The target was a betaproteobacterial ATPase with chaperone activity, or possibly one domain of it. Its site was a set of helices and adjoining loops, with hydrophobic patches beside a run of charged residues.

Target sequence: MSDDCQIFVPPSFVALFVAPGRIKPTAAREHIAERYELCEDLAQMLLETARTQRWSLGITTADTLERIARGLPVSGLDLSEAETRWVMTRLAELLGPGD

Starting antibody Fv: VH: EVQLVESGGGLVQPGGSLRLSCAASGFTLSDFPINWVRQAPGKGLEWVGEIKTFIGSITTHYAESVKGRFTISRDDSKNSLYLQMNSLKTEDTAVYYCARLPENLKMGGGGEEYEGPWGQGTTVTVSS VL: DIVMTQTPLSLSVTPGQPASISCKSSQSIVLWSGKTYLNWVLQKPGQSPQRLIYEVSKRASGVPDRFSGSGSGTDFTLKISRVEAEDVGVYYCMQDLYLTTFGQGTKLEIK

In silico complex, binder last:
């Protein structure tokens, strides 16, 4: 049952839990998967926020991402700096080429 | 014309309360972080707090010197925001500005920036 | 809280001479994007504050080119190449990376 329920975590996310010069992650696989699902869900939820702000303000994709990035650390979501950067990179991927 | 206009200042005793208002015209308040900034007589500018919309929710943040005593709120139907000041102290005596502080946004890639209006200020005096 | 420290706190300058104001932040004010959220603001006598410089060195609309900003890391400088009478007022550095803090201000006067 547990093996059948495992999710695929992208190597880019697993790398957040690997110390420089090491191969083995610093956290349990189940913890990494939990953090990944939270970060991916956040990026997906931010997608509509980003599209709405870009449309309503008539601003560039880059400025939209900047506004969101400055809000995340004080939003109370308890993300690490590495997780925040990953979410923002993922959000940029979901938005596609903007400018 | 983009404007912010403060009102509601006055003389109040220590321990008292006062509510300041800030009315916006020419832009939608919920699109931008809006800040309260104060300036005590003969002193420099001091950030008091901000209100903004983030991920569909209103969020507020406060300077440590006012946390727990001041509350910022916003009424989007009136395009106005408020500063509720409780448990006032003599050191809260200042001119209070509402301001859309600088936010460099490039509209359509054209390089336009949002110049934040500052209001004219409203004076709060706390003395016994 | 990010503390912004300005020096000097007061300047008297002969018209036509240069002026320089230093600002230090207590920690980095650089976002992961590489942008540095350092601004300079001028409050002229009897007026509300106005923005001069954003992103360290970018002049706001309508600001004369005699105003220039520079710096990196935590050390920043505002320079006025030739001070004019209309430049009188109090200059603040401020950061707005996540929340906002101001320096103490530098009062510029004409000798």

Residues were numbered sequentially along each chain, without an antibody numbering scheme. All structures and binding outcomes were predicted by computation, and none was measured.

## Step 1

With heavy-chain F54→W/Y114→L and light-chain L31→V, predicted binding deteriorated relative to the starting design. Heavy-chain W54 hydrogen-bonded to the backbone of target I68, but L114 lost the tyrosine's bond to target L57. Light-chain V31 no longer reached target A69 or R70. No single swap could be blamed.

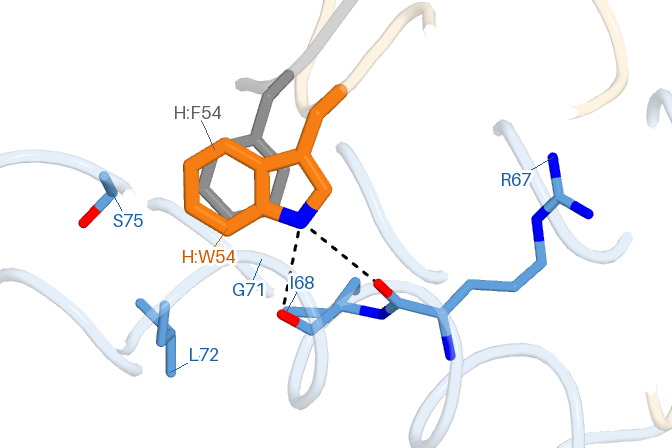
Heavy-chain F54→W, with the old side chain gray, the new one orange, and target R67, I68, G71, L72 and S75 blue. The close-ups each come from a single predicted structure, whose polar contacts are dashed; the text follows the consensus of the predictions, so the two can differ.

## Step 2

Heavy-chain K106→R was predicted to be roughly affinity-neutral. Arginine added a salt bridge to target D63 and kept the backbone hydrogen bonds to target T60 and D63. The extra charge pairing apparently contributed little, and lysine stayed.

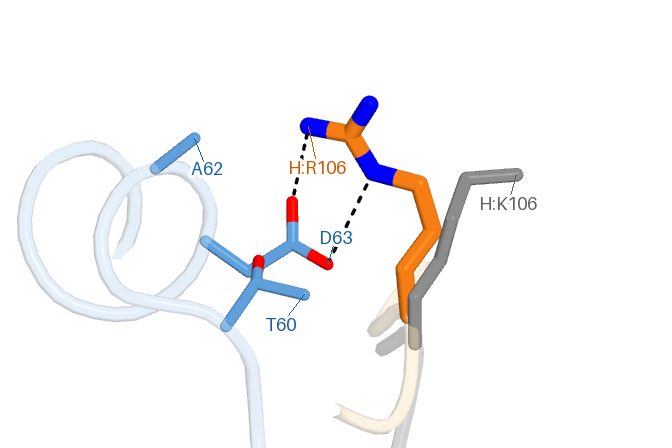
Heavy-chain K106→R beside target T60, A62 and D63.

## Step 3

Relative to the running best, heavy-chain K52→R was predicted to bind better, and it was carried forward. Lysine had only grazed target G71 and V74, and arginine also brushed target R70. Such faint contacts did not explain the gain.

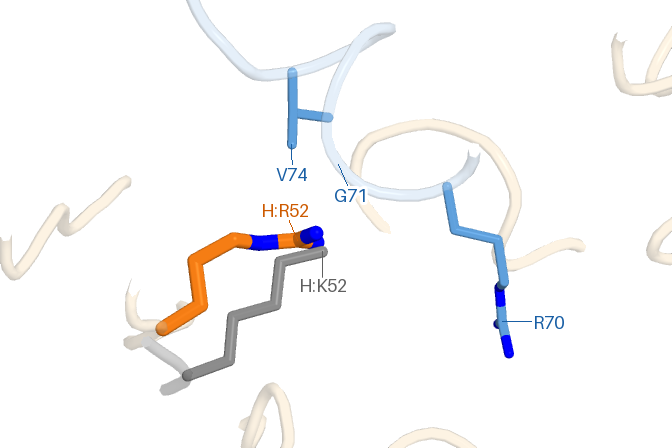
Heavy-chain K52→R near target R70, G71 and V74.

## Step 4

Once light-chain S33→I/Y37→L/L99→I was in the sequence, predicted affinity was lower. Both hydroxyls that had bonded to target E66 were gone, and the binder sat differently, with light-chain I33 against target G71 and V74, and light-chain I99 away from V74. Losing the glutamate's polar partners was a plausible cause, though not an isolated one.

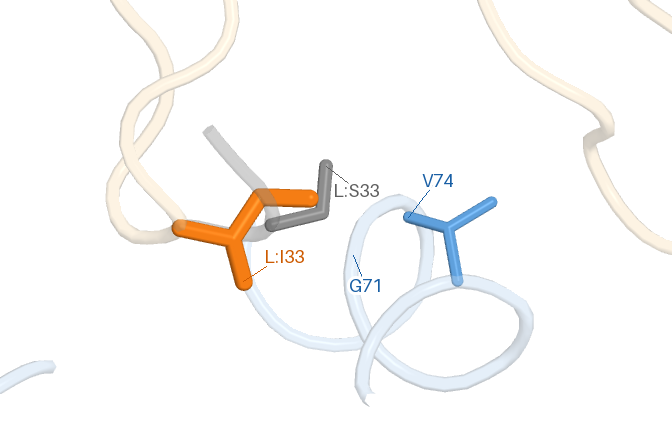
Light-chain S33→I with target G71 and V74, the old binder overlaid on the new pose.

## Step 5

With heavy-chain R52→K and light-chain W32→M, predicted binding deteriorated sharply, and the complex could not be modelled reliably. The tryptophan had rested on target R85 and M88. Because the starting design had docked with the same lysine, suspicion fell on the missing ring.

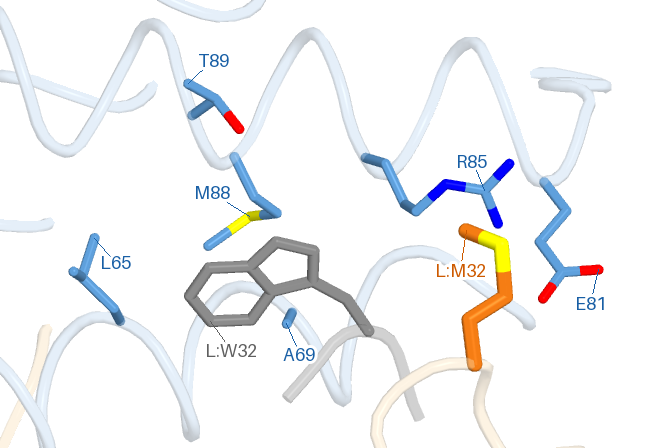
Light-chain W32→M overlaid on the earlier pose, near target A69, R85, M88 and T89.

## Step 6

Heavy-chain K106→T with light-chain Y98→R was computed to be affinity-reducing. Threonine added packing on target T60 and a side-chain hydrogen bond to D63, while arginine scarcely reached target P73, where the tyrosine had lain. Aromatic rings pack well against proline, so that loss may have outweighed the gains.

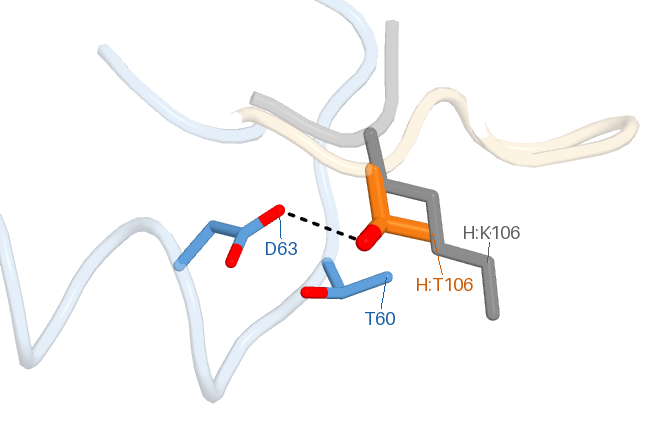
Heavy-chain K106→T beside target T60 and D63.

## Step 7

Relative to the running best, light-chain L31→G was expected to bind about the same. Leucine's packing on target E66, A69 and R70 was lost, but light-chain W32 reached A69, and light-chain S33 and Y37 gained contacts with E66. These neighbours seemed to compensate. The swap was not retained at this step.

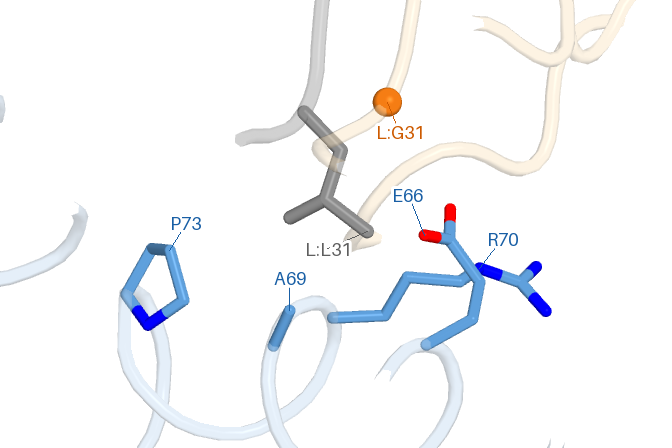
Light-chain L31→G near target E66, A69, R70 and P73.

## Step 8

Once light-chain W32→L was in place, predicted affinity was far lower. Leucine still met target M88 but lost R85. Hydrophobicity alone was apparently insufficient, and the surface seemed to need the breadth of the indole ring.

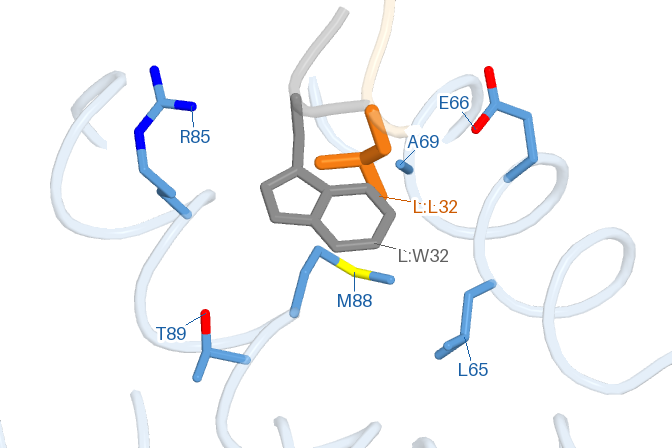
Light-chain W32→L among target A69, R85, M88 and T89.

## Step 9

With heavy-chain I55→P, modelled binding deteriorated. Proline kept target M45 and L46 and added T49, so the contacts did not account for the decline. Its constrained backbone may have strained the loop.

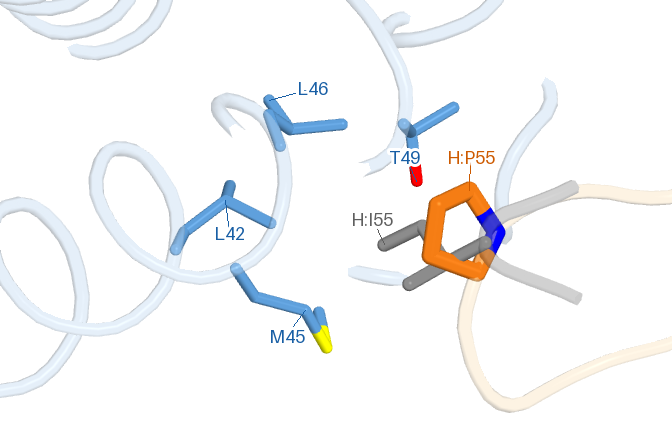
Heavy-chain I55→P beside target L42, M45, L46 and T49.

## Step 10

Heavy-chain F32→Q/F54→L was predicted to be strongly affinity-reducing. Glutamine, like the phenylalanine it replaced, made only glancing contact. Leucine kept target G71 and L72 but lost L46 and S75, and packing elsewhere on target L57 and A69 also lapsed. An underfilled hydrophobic patch was one possible explanation, although the swaps were not separated.

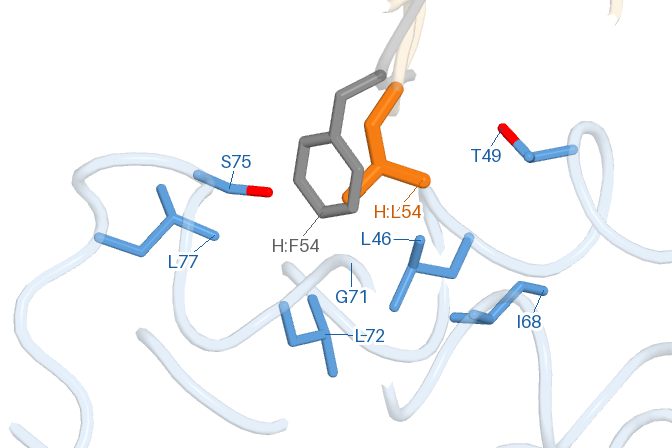
Heavy-chain F54→L among target L46, I68, G71, L72 and S75.

## Step 11

Relative to the running best, heavy-chain G108→L with light-chain S33→T/D96→N was predicted to bind better. Leucine kept glycine's backbone bond to target G58 and added packing along G58, I59 and T60. Threonine preserved the hydrogen bond to target E66 while also packing against it. Asparagine gave up a salt bridge to target R70 and bonded to it through the backbone. All three swaps were carried forward, and the credit could not be divided.

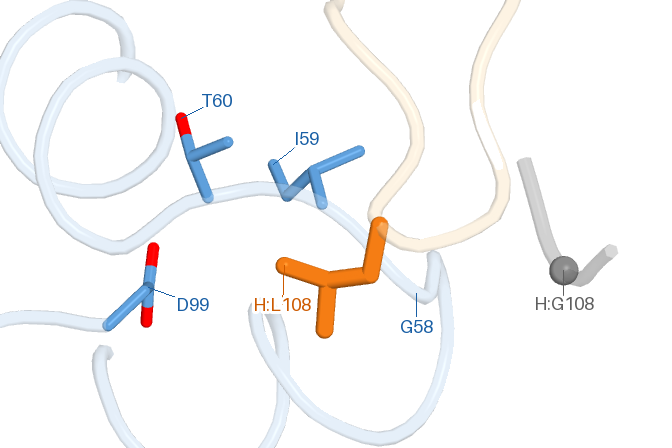
Heavy-chain G108→L with target G58, I59 and T60, the old binder overlaid on the new pose.

## Step 12

Once heavy-chain L105→W/L108→H and light-chain Y98→W were in the sequence, expected affinity was far lower. No dependable arrangement emerged. The leucines had covered target G58 to T60 and R67, and the tyrosine target R70 and P73. Bulkier side chains may have crowded these surfaces.

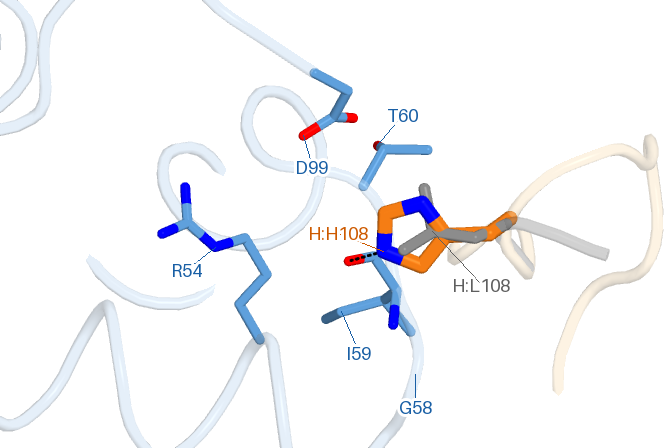
Heavy-chain L108→H with target G58, I59 and T60.

## Step 13

With light-chain L31→Y, predicted binding deteriorated greatly. Tyrosine kept target E66 and R70 and added packing and a hydrogen bond at A69, but light-chain Y37 lost its packing on E66. The ring may have disturbed its neighbours, though the contacts hardly explained so large a fall.

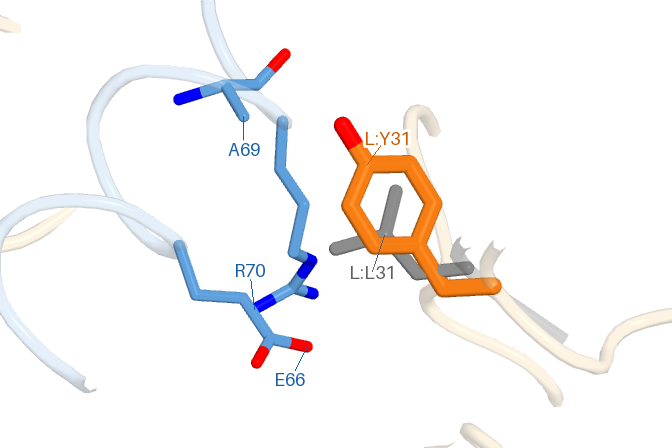
Light-chain L31→Y beside target E66, A69 and R70.

## Step 14

Heavy-chain F32→L/R52→N with light-chain L97→G was computed to be strongly affinity-reducing. The new leucine still met target L57, but asparagine made no lasting contact, and glycine lost a backbone bond to target R70. Heavy-chain H61 also released target V74, and heavy-chain F54 left target I68. Despite new contacts from light-chain W32 and K35, the disturbance seemed to spread beyond the swapped residues.

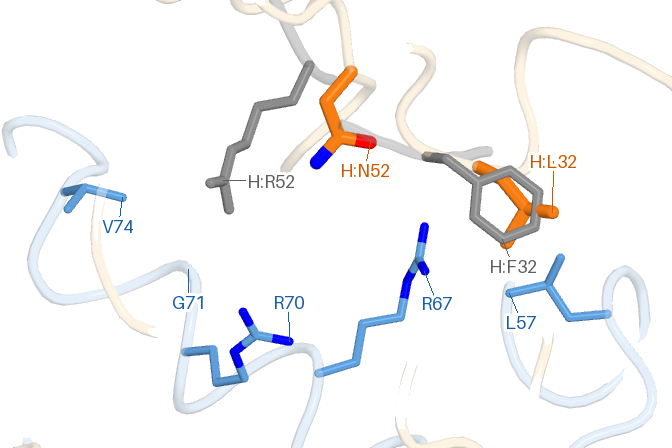
Heavy-chain F32→L/R52→N with target L57, R67, R70, G71 and V74.

## Step 15

Relative to the running best, heavy-chain I55→M with light-chain L31→G was predicted to bind better, and both swaps were kept. The longer, flexible methionine reached target L42 as well as M45 and L46. Glycine gave up packing on target E66 and R70, while heavy-chain E103 gained a salt bridge to R70 and light-chain W32 a backbone bond to E66. Glycine's neutral result in step 7 pointed toward methionine as the cause, but the background had since changed.

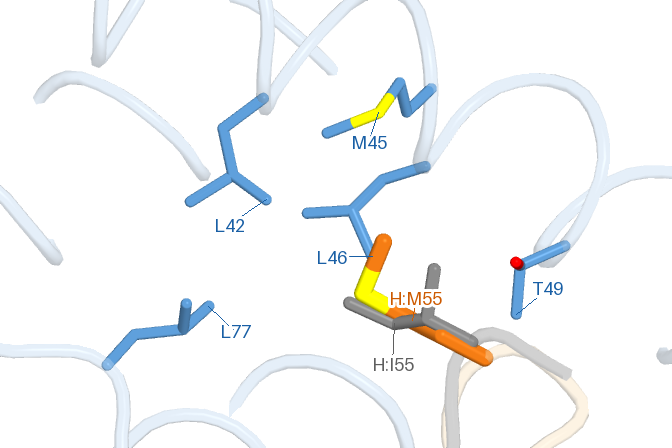
Heavy-chain I55→M beside target L42, M45 and L46.

## Step 16

Once light-chain G31→K was in place, predicted affinity was far lower, and the binder could not be placed with confidence. Glycine had only brushed target E66. Lysine might have paired with that glutamate, but its length and its charge near target R70 were possible liabilities.

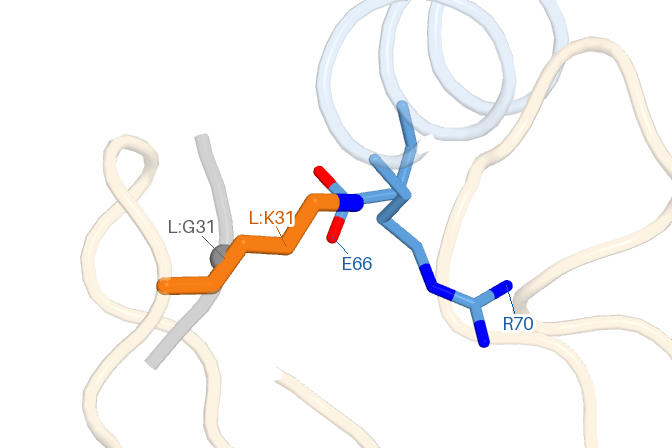
Light-chain G31→K overlaid on the earlier pose, near target E66 and R70.

## Step 17

With heavy-chain E103→W/L108→T and light-chain Y37→K, predicted binding deteriorated severely, leaving no trustworthy model of the complex. The swaps removed the carboxylate paired with target R67 and R70, the leucine lying along target G58 to T60, and the hydroxyl bonded to target E66. Any of these losses could have contributed.

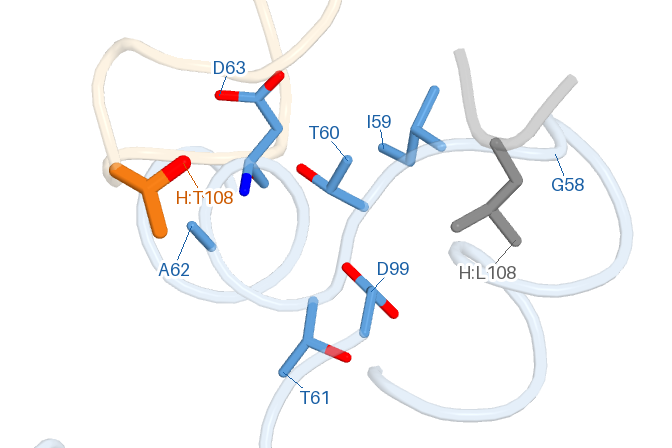
Heavy-chain L108→T overlaid on the earlier pose, near target G58, I59 and T60.

## The best design and its interface

The design from step 15 was best overall and was predicted to bind far better than the start. It carried heavy-chain K52→R/I55→M/G108→L and light-chain L31→G/S33→T/D96→N.

Final sequence: VH: EVQLVESGGGLVQPGGSLRLSCAASGFTLSDFPINWVRQAPGKGLEWVGEIRTFMGSITTHYAESVKGRFTISRDDSKNSLYLQMNSLKTEDTAVYYCARLPENLKMLGGGEEYEGPWGQGTTVTVSS VL: DIVMTQTPLSLSVTPGQPASISCKSSQSIVGWTGKTYLNWVLQKPGQSPQRLIYEVSKRASGVPDRFSGSGSGTDFTLKISRVEAEDVGVYYCMQNLYLTTFGQGTKLEIK

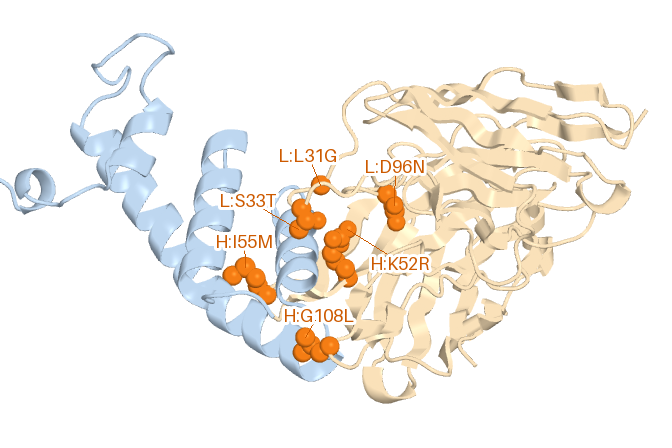
The final complex, with the target pale blue, the binder pale orange, and side chains that differ from the start as orange spheres.

The predictions favored hydrophobic packing around a polar centre. On the heavy chain, this meant aromatic F54 against target I68, G71 and L72, flexible M55 against target L42, M45 and L46, and aliphatic L105 and L108 around target I59. Heavy-chain R52 was preferred to lysine for reasons the contacts left unclear. On the light chain, it meant the ring of Y98 on target P73 and, most clearly, the broad ring of W32 on target M88.

At the centre, the favored design gave the target's charges suitable partners. Acidic heavy-chain E103 paired with target R67 and R70, and the hydroxyls of light-chain T33 and Y37 bonded to target E66. Light-chain K35 and the backbone of heavy-chain K106 held target D63.

The predictions disfavored a smaller side chain at light-chain 32, proline at heavy-chain 55, and tyrosine or lysine at light-chain 31, where glycine sufficed. Less certainly, since the evidence came from combined swaps, they also disfavored replacing heavy-chain F54 or light-chain Y98, or stripping target E66 of its hydrogen-bond partners.